Mutational analysis of an antibody Fv modelled against a DUF448 protein

The site considered here, on a DUF448 domain-containing protein from a Candidatus Rokubacteria bacterium, is rich in arginine. Each arginine offers a charged tip, a flat guanidinium face and an aliphatic stem, and a binder must meet some combination of these while paying for the water it displaces. None of the antibodies was made or assayed; all structures and binding effects were computed.

Target sequence: MDDGTRERGTTRRWRRPGVSASAIPWRTCIGCRKVKPQADLMRLVRGPDGRVEMDRRGPGRGAYVCTSEECIGRALKGGRLAQAFRKPCEAGESLTRWVPRR

Starting Fv: VH: QVQLQESGPGLVKPSETLSLTCTVSGYSISSGNYWGWIRQPPGKGLEWIGSIDYSGSSYYNPSLKTRVTISVDTSKNQFSLKLSSVTAADTAVYYCARESYFSDSEDSGGPFVFDIWGQGTMVTVSS VL: QSALTQPPSASGSPGQSVTISCTGTSSVVEYVFYVSWYQQHPGKAPKLMIYENSNRPSGVPDRFSGSKSGNTASLTVSGLQAEDEADYYCSSKDIKGHVVFGGGTKLTVL

Modelled complex:
Amino acid sequence: MDDGTRERGTTRRWRRPGVSASAIPWRTCIGCRKVKPQADLMRLVRGPDGRVEMDRRGPGRGAYVCTSEECIGRALKGGRLAQAFRKPCEAGESLTRWVPRR
Amino acid sequence: QVQLQESGPGLVKPSETLSLTCTVSGYSISSGNYWGWIRQPPGKGLEWIGSIDYSGSSYYNPSLKTRVTISVDTSKNQFSLKLSSVTAADTAVYYCARESYFSDSEDSGGPFVFDIWGQGTMVTVSS
Amino acid sequence: QSALTQPPSASGSPGQSVTISCTGTSSVVEYVFYVSWYQQHPGKAPKLMIYENSNRPSGVPDRFSGSKSGNTASLTVSGLQAEDEADYYCSSKDIKGHVVFGGGTKLTVL
């Protein structure tokens, strides 16, 4: 069942050669696969130990997820973190505390 | 060397259900990918039918949604398409494909794209 | 619903450059934020050539390049070769995660 809803974004990047500087950065939520402005999503970063945490400013590859229990819960399934980071991943406490253990 | 192979009947009668299976080899279907079905009527363009991940989270083309079911069998490393109530307009080559989260940027925010495709199978709807 | 428009055909001579456009309709700008391109030879499956507007997967020659300006993406094939004769499809997703393909462009090498 599809859920089409609204999004906004505002962030420019200079590190990507060949990308139009006028484009507002939009990212796919790895939970629900909807496209939203980067500013409306939570950035995730994989640390050197393979643990993924919320980190808006951290170095390295970022992945993005809606800040909701449903989307974060979906992102933790099916190896999606590993696909997004192209490496083995372990969900960190900043992610697991969003999703009930039950 | 990931390979995808479509299988199923090449001839389906009108009003019946088209049923196809995609067998994945060299890669686990339980990965974080989506798995998609795309069709192409003879001489025409590509049309996305739907995508599913191993947990059953699915997305369907709205124009087909009432007639389409995609399912996964992780024990066989397969996913399947059923398209009900077919007509001649459903005659097409049907492809299965792996849909991967595919980005080369430092900020991995790119879309899912179809990076590996099956060879396709022709399905004709005819009485 | 397809919201991506491509010219039905394009042509060029060997060694030249050809550009194929892919335009989101004026009412659906969000579809053109991330565009991918697929090459399809007759009787064969499509092959991913460009993702994320301008990136090439491993094994795709650098004479294939992608760009995007506003709601229009472009695929440029430079140093045109006979084997480049194929159909080319752009693709993007709508904001709900549904996949959209353009109508396709038949590239002829003269």

Numbering is sequential along each chain. Antibody residues are marked HC (heavy chain) or LC (light chain), and unmarked residues belong to the target. Each variant was built on, and compared with, the current lead, initially the starting Fv.

(1) The first variant was HC G32Q + HC E106D. The CDR-H1 glycine had formed a backbone hydrogen bond with G78, and the CDR-H3 glutamate had bonded likewise to R61 and G62. With both mutations applied, binding was presumably reduced. No reliable pose emerged, so neither change could be singled out.

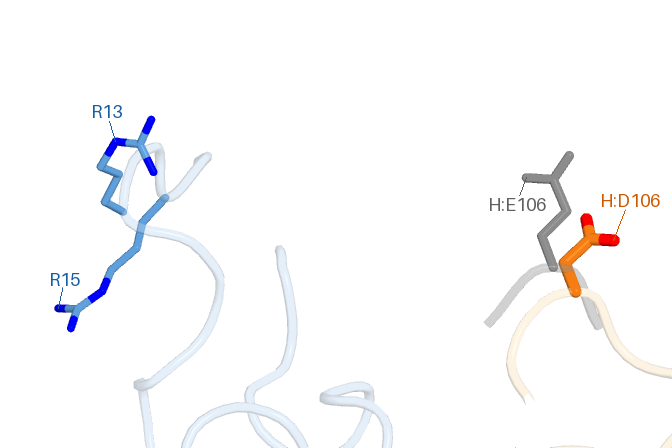
HC E106D with target R13 and R15; in the close-ups, old side chains are gray, new ones orange and target residues blue. These views use one predicted model apiece and draw its polar contacts as dashes; a bond that most other predictions lack is treated as absent in the text.

(2) HC Y101D + HC D107L altered two CDR-H3 residues. The tyrosine had packed against I30 and A84, while the aspartate had paired with R43 and hydrogen-bonded to Y64. The combination was likely a setback, and its placement was uncertain. Putting charge against a nonpolar patch and removing a salt bridge were both plausible costs.

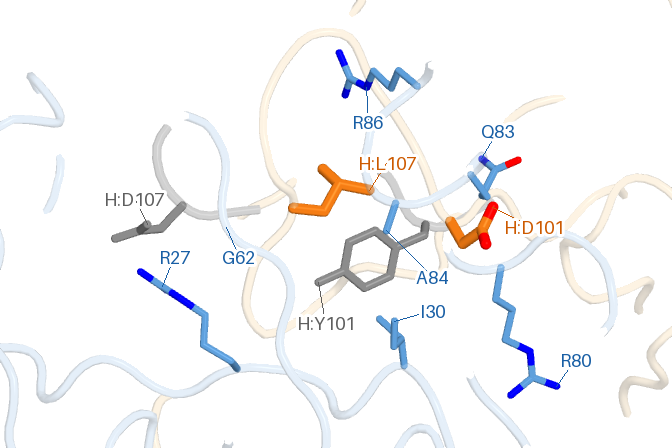
HC Y101D + HC D107L, laid onto the earlier pose, with target R27, I30, Y64-adjacent G62, A84 and R86.

(3) HC S103K + HC D104A replaced a CDR-H3 serine whose backbone bonded to R61 and R86, and an aspartate that formed a salt bridge with R86. This variant was predicted to be a worse binder than the current lead. It had no dependable pose, but adding a cation and removing an anion beside two arginines may have been electrostatically unfavorable.

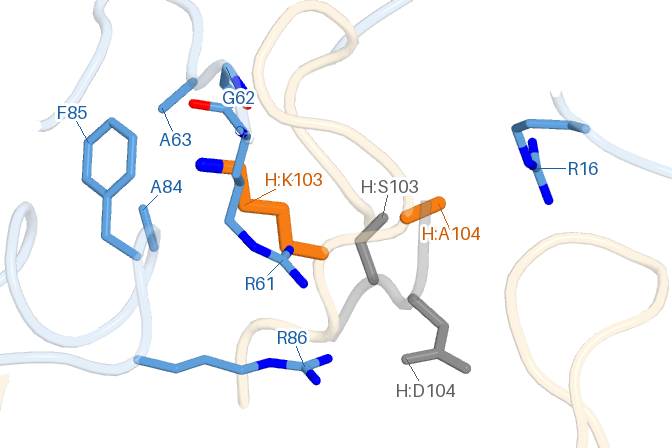
HC S103K + HC D104A, laid onto the earlier pose, with target residues including R61 and R86.

(4) HC Y54F + LC Y34F removed two phenolic hydroxyls. HC Y54, in CDR-H2, had rested on K77 and G78 and bonded to the G78 backbone; LC Y34, in CDR-L1, had rested on W26 and bonded to its backbone and to R27. The computed consequence was strengthened binding, and the variant became the current lead. The phenylalanines lay against K77 and R27, respectively, while new hydrogen bonds joined HC N33 to Q83 and the backbone of LC I95 to that of V35. The tyrosines' hydrogen bonds thus appeared dispensable, although the gain could not be assigned to either mutation.

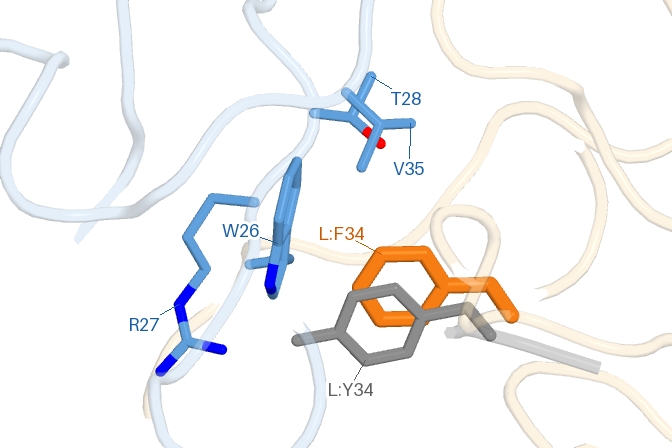
LC Y34F with target W26, R27, T28 and V35.

(5) HC S57T added a methyl group to a CDR-H2 serine that hydrogen-bonded to R74. With threonine swapped in, the Fv was expected to bind much like the current lead, which was retained. The hydrogen bond persisted and packing against R74 was added, apparently to little benefit.

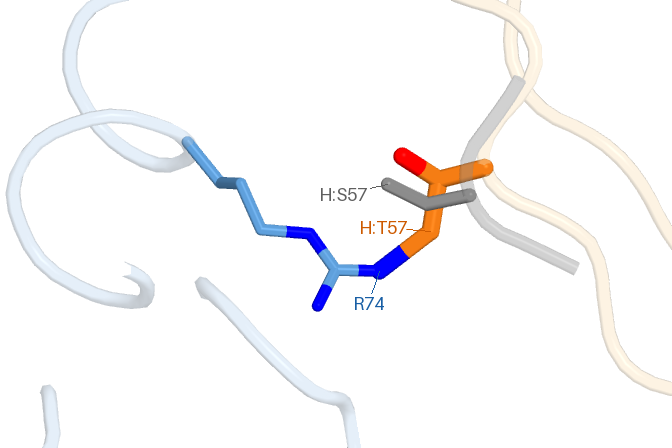
HC S57T with target R74.

(6) HC G32L + HC F112E changed the glycine, whose backbone now bonded to both G78 and R80, and a CDR-H3 phenylalanine lying against T28 and R33. Per the model, the pair probably lowered affinity by a large margin. The complex could not be modelled with confidence. Crowding of a close backbone approach or loss of aromatic packing could each have contributed.

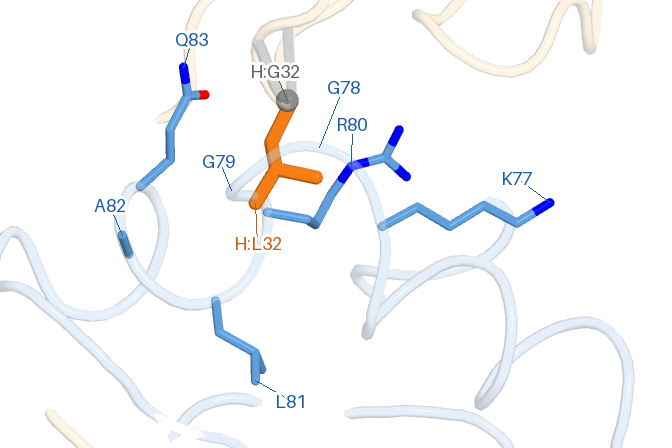
HC G32L, laid onto the earlier pose, with target residues K77 to Q83.

(7) HC G109L placed a side chain on a CDR-H3 glycine that was bonded backbone to backbone with T28. With this single mutation, predicted binding was greatly reduced, and no credible pose remained. Glycine probably allowed a close approach or a loop conformation unavailable to leucine.

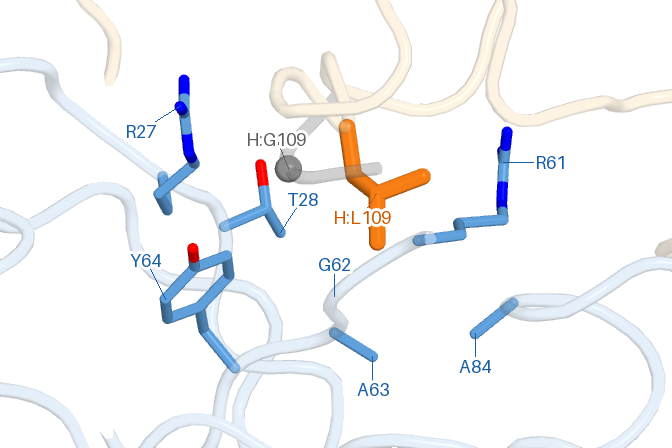
HC G109L with target residues including R27, T28, R61 and Y64.

(8) HC G32I + HC S57Q altered the glycine bonded to G78 and R80 and the serine bonded to R74. This was likely a major setback, with the binding geometry unresolved. Glutamine, leucine and isoleucine at HC 32 had now all accompanied predicted losses, suggesting little room there, though none had been examined alone.

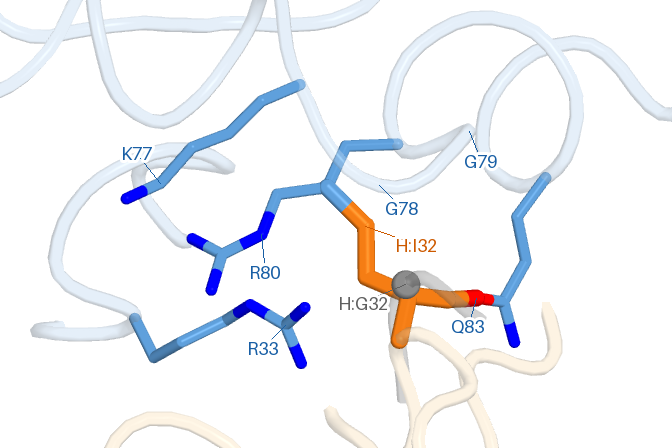
HC G32I with target R33, K77 to R80, and Q83.

(9) HC Y34E substituted an acid for the CDR-H1 tyrosine that packed against R33. The variant was modelled as a worse binder than the current lead. Glutamate kept the packing and formed salt bridges with R33 and R80, but the hydrogen bond from HC Y27 to Q83 disappeared. Since HC E99 and HC D53 had paired with these arginines in the starting Fv, another carboxylate may not have repaid its desolvation and the loss of the ring.

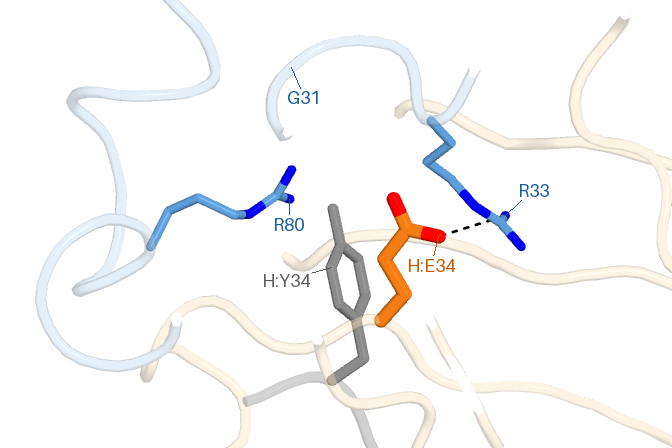
HC Y34E with target G31, R33 and R80.

(10) HC Y59N + HC S105A replaced a CDR-H2 tyrosine that bonded to the C32 backbone and leaned on R33, and a CDR-H3 serine that only grazed R61. The predicted consequence was severely weakened binding, without a trustworthy pose. The tyrosine's more substantial contacts made its loss the likelier cause, but this was not isolated.

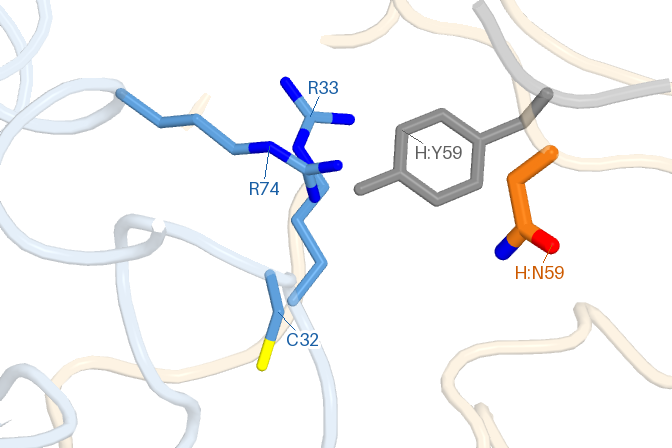
HC Y59N with target C32, R33 and R74.

(11) HC S31T + LC F34W enlarged a CDR-H1 serine in marginal contact with G78 and Q83, and the phenylalanine lying on R27. With these swapped in, the Fv was predicted to be a stronger binder and became the current lead. Threonine remained peripheral, whereas tryptophan spanned W26, R27 and V35. The broader indole surface offered a plausible explanation, although a contribution from threonine could not be excluded.

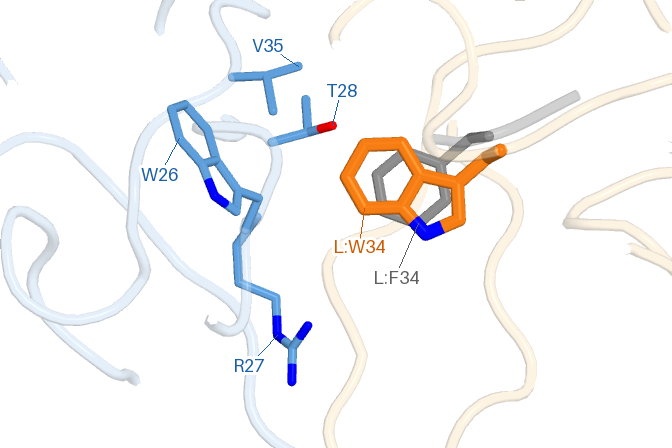
LC F34W with target W26, R27, T28 and V35.

(12) HC S30G + HC D104N changed a CDR-H1 serine that brushed G78 and the aspartate paired with R86. According to the model, this probably lowered affinity. Glycine still made little contact, asparagine packed and hydrogen-bonded with R86 without a salt bridge, and HC Y34 lost a bond to the G31 backbone. Together with variant 3, this suggested a preference for charge at HC 104, although both variants carried a second mutation.

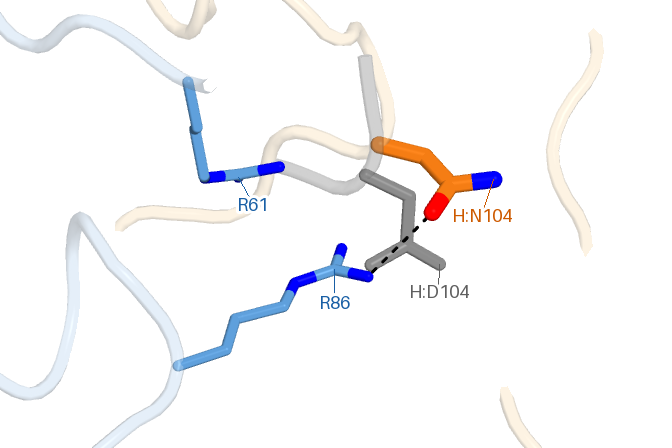
HC D104N with target R61 and R86.

(13) HC E106S + LC W34E replaced a glutamate that now only skirted G60, R61 and G62, and the tryptophan covering W26, R27 and V35. With the pair applied, binding was presumably reduced. Serine made a backbone bond with G62, but LC E34 found no stable partner. HC S105 and HC G110 lost backbone bonds to R61 and T28, respectively, and HC D107 no longer packed against Y64. The largely nonpolar patch at LC 34 seemed better suited to a ring than to a carboxylate, though the serine may have shared responsibility.

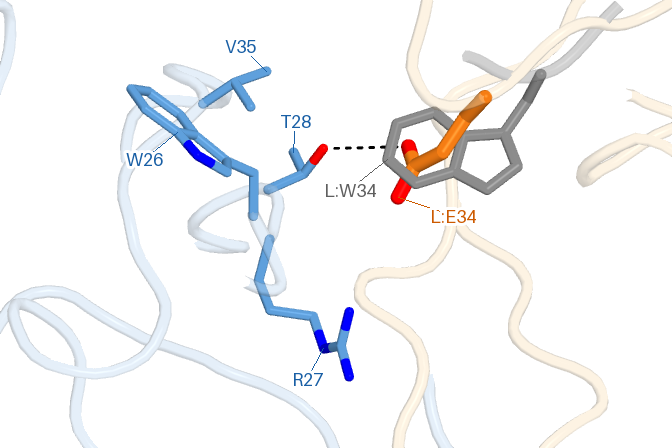
LC W34E with target W26, R27, T28 and V35.

(14) HC F112Y added a hydroxyl to the ring lying against T28 and R33. It was likely an improvement and became the current lead. Tyrosine kept only the R33 packing, and the bond from HC Y34 to the G31 backbone was lost, so the contacts did not explain the gain.

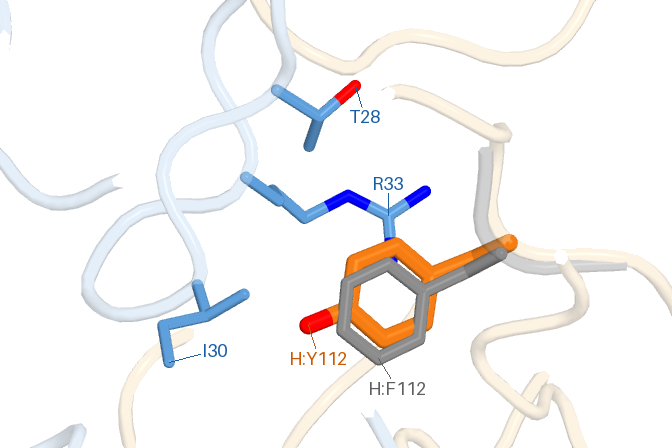
HC F112Y with target T28, I30 and R33, the earlier binder laid onto the new pose.

(15) HC S103W enlarged the serine whose backbone bonded to R61 and R86. The variant was computed to be a worse binder than the current lead. The pose shifted: tryptophan kept the R61 bond and packed against R61 and G62, but the R86 bond was lost. HC Y34 and HC Y112 gained packing on R80 and T28, respectively, while HC S105 lost its bond to R61 and HC S108 its contacts with R61 and G62. The indole's bulk probably disrupted the loop's hydrogen-bond network.

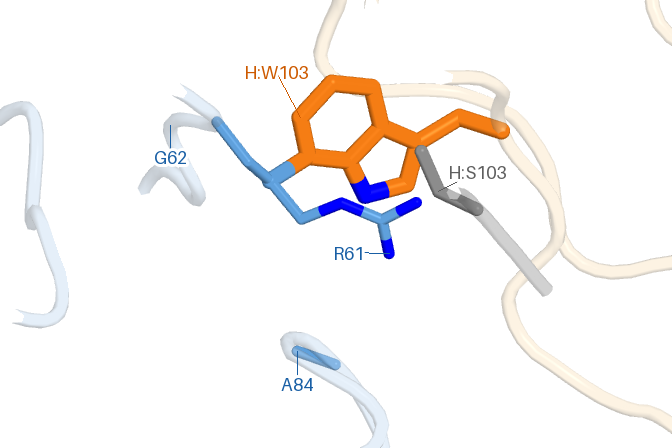
HC S103W with target R61, G62 and A84.

The best design overall was variant 14, which differed from the starting Fv by HC S31T + HC Y54F + HC F112Y + LC Y34W. It was predicted to bind far better than the start, although its modelled interface was only moderately confident.

Final Fv: VH: QVQLQESGPGLVKPSETLSLTCTVSGYSISTGNYWGWIRQPPGKGLEWIGSIDFSGSSYYNPSLKTRVTISVDTSKNQFSLKLSSVTAADTAVYYCARESYFSDSEDSGGPYVFDIWGQGTMVTVSS VL: QSALTQPPSASGSPGQSVTISCTGTSSVVEYVFWVSWYQQHPGKAPKLMIYENSNRPSGVPDRFSGSKSGNTASLTVSGLQAEDEADYYCSSKDIKGHVVFGGGTKLTVL

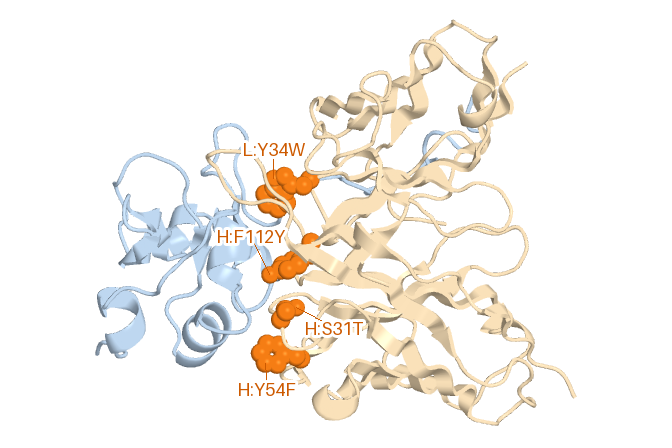
The final complex, with the target in pale blue, the binder in pale orange and side chains differing from the start as orange spheres.

Overall, the predictions favored aromatic packing combined with a few well-placed acids. The favored design surrounded R33 with tyrosines at HC 34, 59 and 112, and set tryptophan at LC 34 over W26, R27 and V35, phenylalanine at HC 54 against K77, and tyrosine at HC 101 against I30 and A84. Its acids at HC 53, 99, 104 and 107 paired with R80, R33, R86 and R27, respectively. Where the backbone made the contact, small residues were preferred: glycine at HC 109, serine at HC 103 and, less certainly, glycine at HC 32. Serine and threonine served about equally at HC 57. The predictions argued against adding bulk at those backbone contacts, neutralizing the existing acids, or exchanging aromatic rings for carboxylates simply because the target was basic.